Client: What surface does this nanobody cover on its target, a YkgJ family cysteine cluster protein from Pyrodictiaceae?

Target: MPVLQLALRLQGLVLNHHPLERRLNFLRRNTVKILLSVSTSPPELRLACSIGSRYCAKCCYGTEMPLSKEDIKRIMSLGYEIHEFVKVEADGIPRLKNVNGHCVFLDEDTGRCKIYPWRPLGCRLYPLVYVDGTGPGFDEYCPLVKLLTDDEKNLIIKRLGKYLLKLVEEVYG

Starting binder: QLQLVESGGGLVQAGGSMRLSCAASRNIERFTMGWHRQAPGKQRELVAKISGDSTDYADSVKGRFTISRDNTKNTVYLQMNSLKVEDTAVYYCAAYYTQSGRYYWGQGTQVTVSS

Modelled complex:
């Protein structure tokens, strides 16, 4: 947590032509709060996934999220066995397993991930995704994406795009 | 696995209209759905795509073609108006799962525009 607060503060300071208060207000728009962390491992993008009175879990239903070797190691270190959370399909790519149509780690009662601090890199970067023919972009399926300004999208790509590209290279190669 | 089946193609006179349909084997809400086309001797090109509420079109079809979808029927449509001879091609339905980076393709349907 201190590292995330520091990263937000340093990000505000990097924008020296604008008051820190304006930068924080820009990042704290109503239903969308953007938290960028490149100083923690793995990096993450965090949007406020509250729509109305509930947590949004749309991205956890019907998941096909690919897993890096580091993702698998991290999750196993929590005491999970590979067969509990990995499905390997015909393309040979290890992916998050679904149970009853949703990610094995989704707590349907709360809409929260049971392993939130240890999520796979792809989940930590979502809705930042690789758009075929373009590169890093955003999954319009996530309802929070339409609330992002172009400046916010550009900042997210600038800070996190390289981690997404590294994941894509490892998995799709 | 996602399977896509196109229908609605055929022969049409220039200036006419045609509606293509693409039936998906499961819910398509998570996908960026699209129509691509390939004329003889040419590379496959994007015609139209739809992701959530957002649509995008090739310049050559703007104002004439409309992509839409019905998530309850797992179906994507391409309404083609004011057809031109140069619209003659095999039209392919495509689904792109942006979370995974995987494409799924249909077998294609022939559209032939005669003068």
């Amino acid at each position: 947590m201190p590292v995330l607060q520091l990263a937000l503060r340093l990000q505000g300071l990097v924008l020296n032509h604008h008051p820190l208060e304006r930068r924080l207000n820009f990042l704290r728009r109503n239903t969308v709060k953007i938290l960028l962390s490149v100083s923690t491992s793995p990096p993450e993008l965090r949007l406020a996934c509250s729509i109305g009175s509930r947590y949004c879990a749309k991205c956890c239903y019907g998941t096909e999220m690919p897993l890096s070797k580091e993702d698998i190691k991290r999750i196993m270190s929590l005491g999970y066995e590979i067969h509990e959370f990995v499905k390997v399909e015909a393309d040979g790519i290890p992916r998050l397993k679904n149970v009853n149509g949703h990610c094995v780690f989704l707590d349907e009662d709360t809409g929260r991930c049971k392993i939130y601090p240890w999520r796979p890199l792809g989940c930590r970067l979502y809705p930042l995704v690789y758009v075929d023919g373009t590169g890093p972009g955003f999954d319009e399926y996530c309802p929070l994406v339409k609330l992002l300004t172009d400046d916010e999208k550009n900042l997210i790509i600038k800070r996190l795009g390289k981690y997404l590209l590294k994941l894509v290279e490892e998995v799709y190669g | 696995q996602l399977q896509l089946v196109e229908s609605g193609g055929g022969l049409v006179q220039a200036g006419g209209s045609m509606r293509l349909s693409c039936a998906a084997s499961r819910n398509i809400e998570r996908f960026t759905m699209g129509w691509h086309r390939q004329a003889p001797g040419k590379q496959r090109e994007l015609v139209a795509k739809i992701s959530g509420d957002s649509t995008d079109y090739a310049d050559s079809v703007k104002g004439r073609f409309t992509i839409s979808r019905d998530n309850t029927k797992n179906t994507v449509y391409l309404q083609m108006n004011s057809l031109k001879v140069e619209d003659t091609a095999v039209y392919y339905c495509a689904a792109y799962y942006t979370q995974s980076g995987r494409y799924y393709w249909g077998q294609g349907t022939q559209v032939t525009v005669s003068s």

Consultant: A patch of loops, with parts of strands and helices, rich in acidic residues and tyrosines. Every structure here, and every gain, loss or tie, is computed rather than measured. Numbering is sequential along each chain, with no antibody scheme.

Client: What does Y97→H in the binder's CDR3 do?

Consultant: It is predicted to improve binding greatly. The starting binder has no reliable placement, whereas H97 hydrogen-bonds to the target's G62 backbone and rests against E64. The smaller ring probably fits this loop better. This becomes the working design.

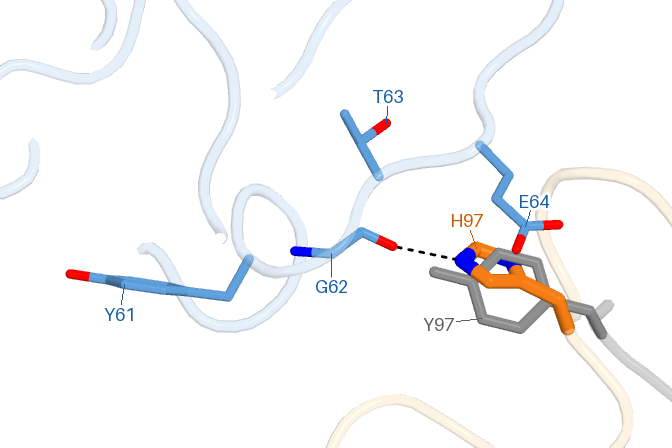
Y97→H beside target Y61, G62, T63 and E64, with the old side chain gray, the new one orange and target residues blue. These views use one predicted model apiece and draw its polar contacts as dashes; the description keeps to bonds found in a majority of the models.

Client: And S100→G?

Consultant: The prediction is level, so S100 stays. Glycine gives up serine's hydrogen bond to target E64, but its backbone bonds to target R95 as well as Y172. With contacts also shifting elsewhere, gains and losses seem to cancel.

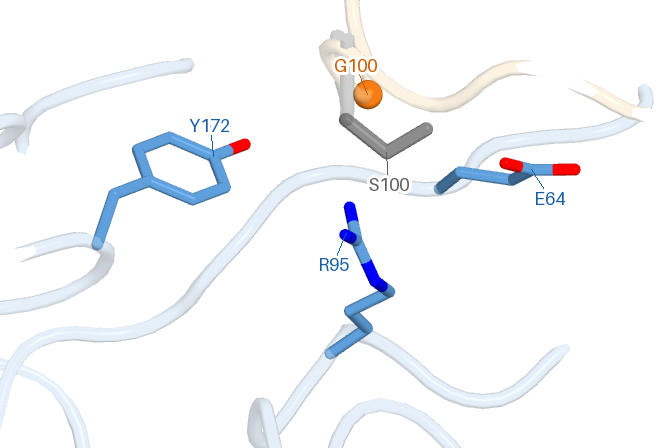
S100→G with target E64, R95 and Y172.

Client: What about H97→R?

Consultant: It comes out far behind in the prediction. Arginine keeps the bond to target G62 and adds a salt bridge with E64, but binder R30, S51 and S54 lose contacts along target D139 to Y141. The longer side chain may displace the binder.

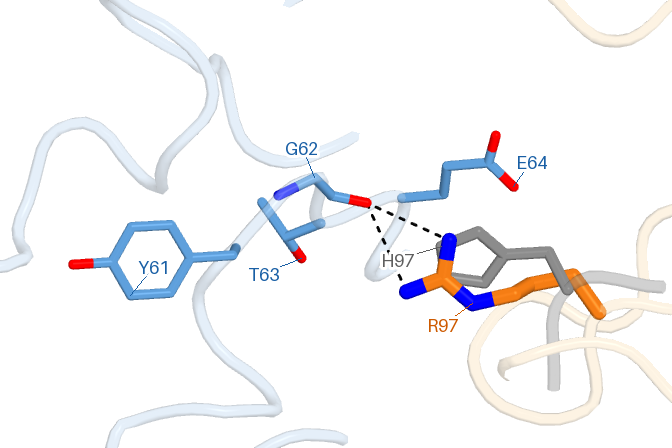
H97→R with target Y61 through E64.

Client: And H97→K?

Consultant: The modelled interface deteriorates sharply, leaving no dependable pose. A flexible cation apparently cannot stand in for histidine's ring against target G62 and E64.

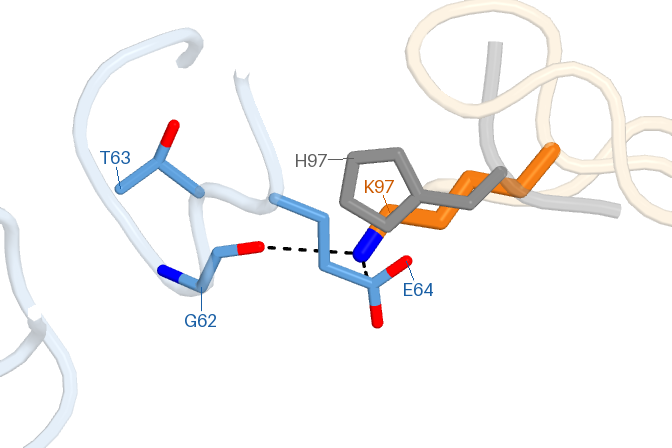
H97→K with target G62, T63 and E64.

Client: How do S100→T and R102→S fare together?

Consultant: They are predicted to impair binding. T100 touches target E64 without serine's hydrogen bonds, and S102 forfeits arginine's salt bridges to target E64 and E89. Those losses may explain it, but neither replacement can be blamed alone.

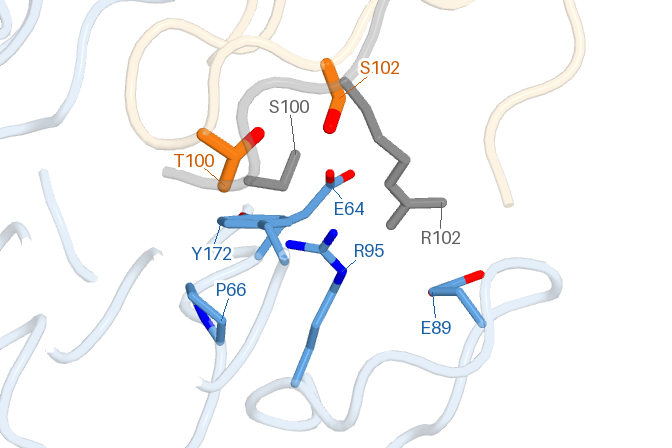
S100→T and R102→S with target E64, E89, R95 and Y172.

Client: And S54→N in CDR2 with R102→N?

Consultant: Predicted binding is essentially unchanged, and neither is kept. N54 only grazes target E140, where serine sat closely. N102 exchanges the salt bridges for a hydrogen bond to target E64, while removing a positive charge near target R95, which may compensate.

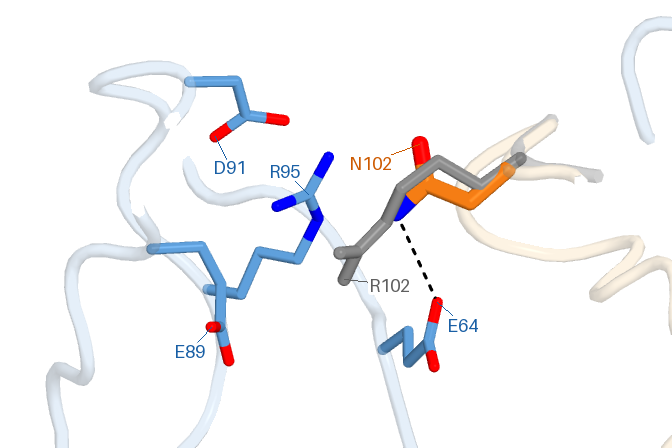
R102→N with target E64, E89, D91 and R95.

Client: What does R26→G in CDR1 do?

Consultant: It ties with the working design in the prediction, so R26 remains. Arginine only brushes target E64 here and glycine makes no lasting contact, so little seems lost.

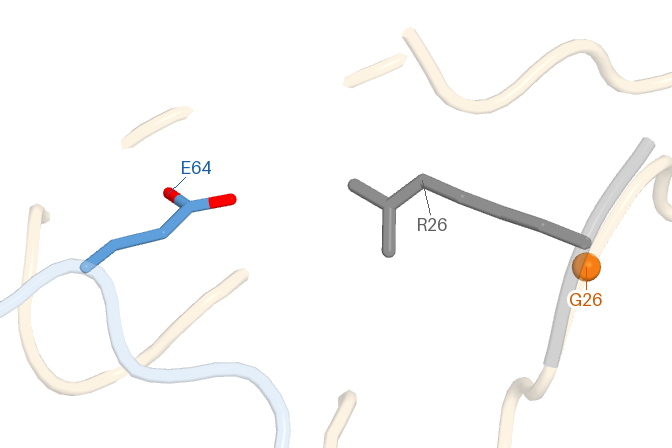
R26→G with target E64.

Client: And F31→Y?

Consultant: The modelled interface holds steady, and F31 stays. Either ring merely skims target E64, and the added hydroxyl finds no evident partner.

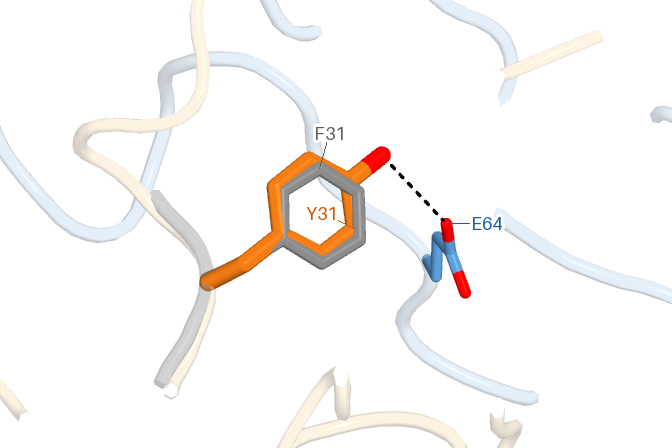
F31→Y with target E64.

Client: What about Q99→Y in CDR3?

Consultant: It is predicted to impair binding severely. Glutamine hydrogen-bonds to target T63 and the backbone of C59, E64 and M65. Tyrosine lies against target E64, M65, P66 and Y126 and gains a backbone bond to Y172, but this apparently cannot replace an amide that both donates and accepts hydrogen bonds along the loop.

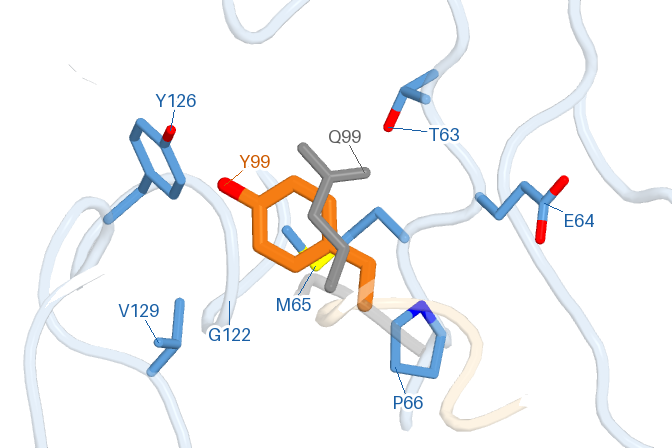
Q99→Y with target T63, E64, M65, P66 and Y126.

Client: And S100→G together with G101→H?

Consultant: This design comes out ahead in the prediction. G100 again bonds through its backbone to target R95 and Y172. H101 settles against target Y130, D132 and Y172, where glycine had no stable contact. Since S100→G alone is neutral, the histidine probably supplies the gain, perhaps helped by its flexible neighbour. Both join H97 in the working design.

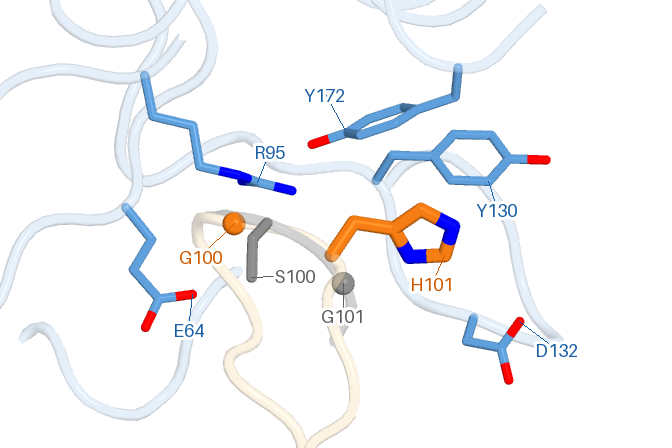
S100→G and G101→H with target E64, R95, Y130, D132 and Y172.

Client: What does H97→K do in this setting?

Consultant: It falls far behind in the prediction. Histidine's contacts with target G62 and E64 again give way to an uncertain placement, so the new CDR3 residues do not rescue lysine.

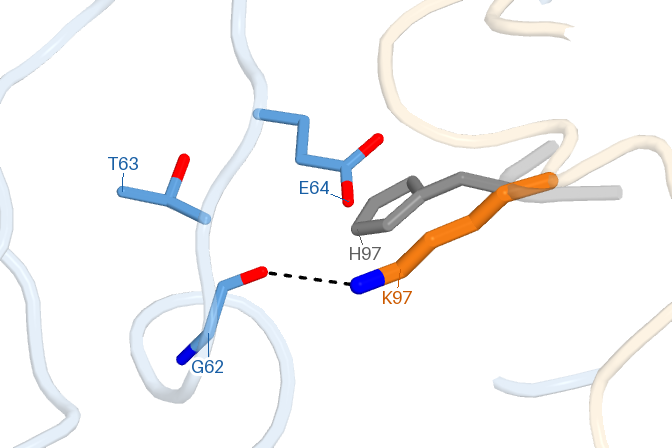
H97→K with target G62, T63 and E64.

Client: And G100→H?

Consultant: The modelled interface deteriorates. H100 hydrogen-bonds to target E64, but the backbone bonds to R95 and Y172 disappear, and binder H97 loses its hold on target G62 and E64. The added ring may crowd H97 out.

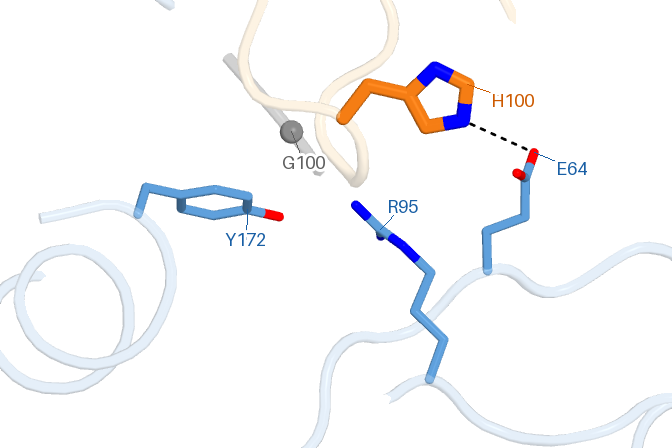
G100→H with target E64, R95 and Y172, the old binder laid onto the new pose.

Client: How about H97→L?

Consultant: It is predicted to impair binding greatly. Leucine still rests on target E64, but its nonpolar side chain cannot bond to the G62 backbone. That bond likely matters, although arginine's result shows it is not sufficient.

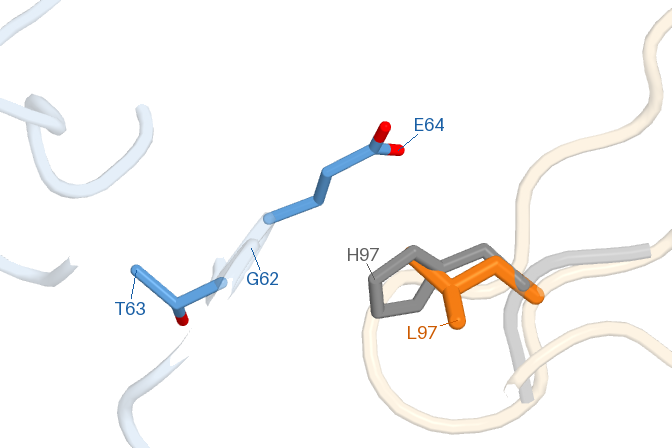
H97→L with target G62, T63 and E64.

Client: And Y103→W in CDR3?

Consultant: The prediction shows no real change, so Y103 is retained. Tryptophan sits less snugly on target D132 but still hydrogen-bonds to it, which may be all this position needs.

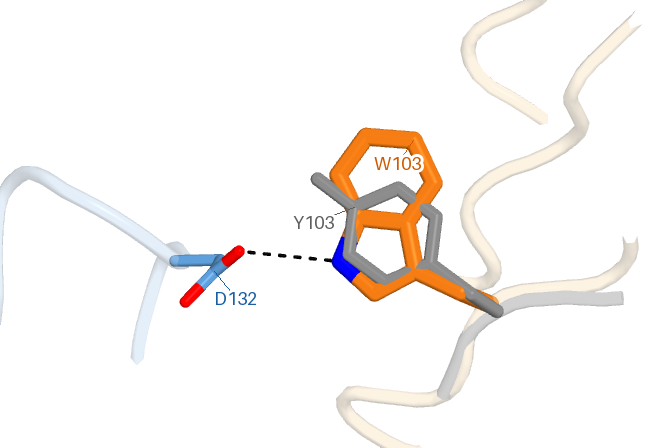
Y103→W with target D132.

Client: What about H101→V?

Consultant: It comes out behind in the prediction. Valine touches target Y130 and Y172 but misses D132, and binder Y96 loses its bond to the D132 backbone. A polar ring seems to span this partly aromatic, partly acidic patch better.

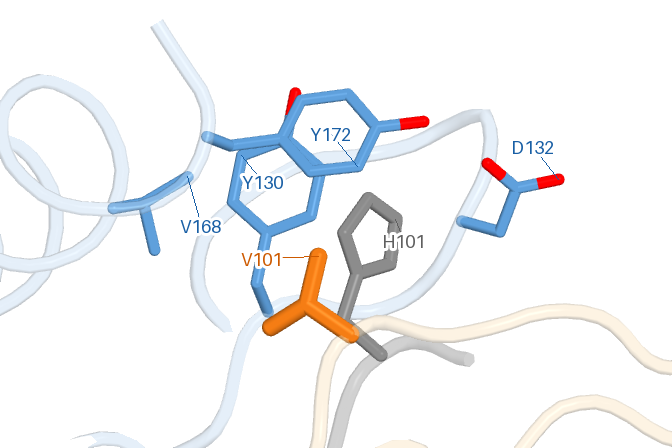
H101→V with target Y130, D132, V168 and Y172.

Client: And R30→G in CDR1?

Consultant: That replacement is predicted to impair binding. Arginine hydrogen-bonds to the backbone of target Y61 and G62 and leans on Y141. Glycine scarcely reaches Y141, so a link between two target loops appears lost.

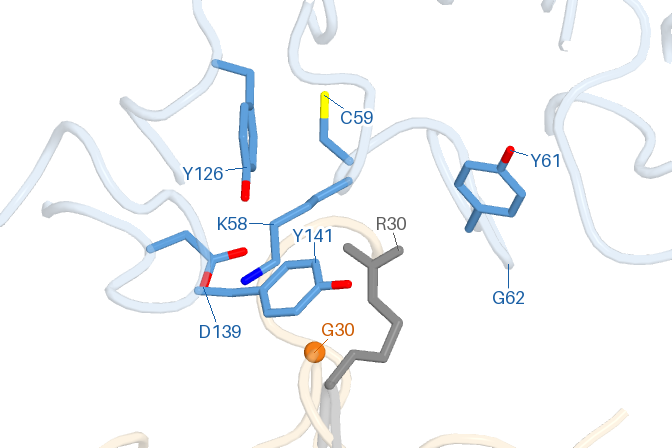
R30→G with target Y61, G62, D139 and Y141.

Client: What does G52→I in CDR2 do?

Consultant: The modelled interface improves, and I52 enters the working design. Glycine had no persistent contact, whereas isoleucine nestles against target E140 and Y141 and bonds to E140 through its backbone. Binder S51 also gains a bond to E140. These gains presumably outweigh bringing binder D53 near that same negative charge.

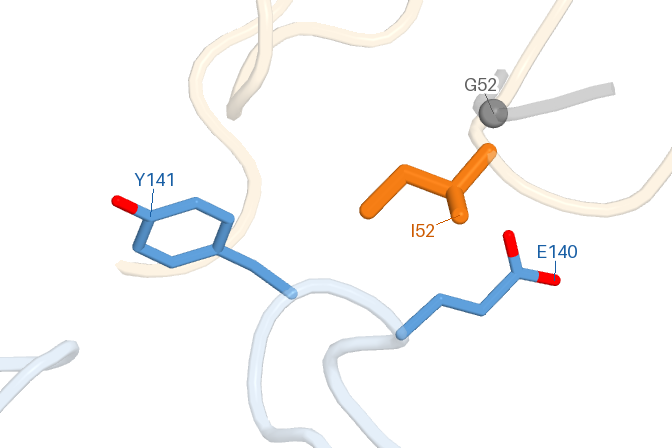
G52→I with target E140 and Y141.

Client: Which design is best overall?

Consultant: The one carrying G52→I, Y97→H, S100→G and G101→H. It comes out far ahead of the start in the prediction, with a confidently modelled interface.

Its sequence: QLQLVESGGGLVQAGGSMRLSCAASRNIERFTMGWHRQAPGKQRELVAKISIDSTDYADSVKGRFTISRDNTKNTVYLQMNSLKVEDTAVYYCAAYHTQGHRYYWGQGTQVTVSS

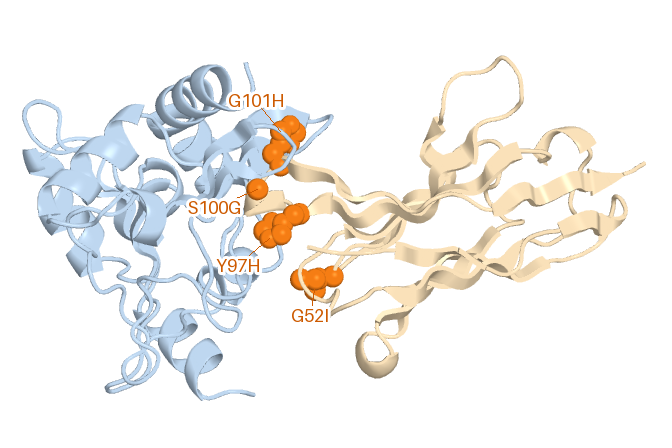
The whole final complex, with the target pale blue, the binder pale orange and side chains that differ from the start as orange spheres.

Client: So what does this target want from a binder?

Consultant: The predictions favor polar side chains that fit the target's backbone from C59 to M65: binder histidine at 97, glutamine at 99 and arginine at 30. Around these, they favor a small residue at 100, histidine at 101 against target Y130, D132 and Y172, and isoleucine at 52 against target E140 and Y141. Binder positions 26, 31 and 103 tolerate the replacements tried, as do 54 and 102 when both become asparagine.

They disfavor tyrosine, leucine, lysine or arginine at 97, tyrosine at 99, histidine at 100, valine at 101, glycine at 30, and T100 paired with S102. Acidic as the surface is, the predictions favor fit and hydrogen bonding over simply adding positive charge.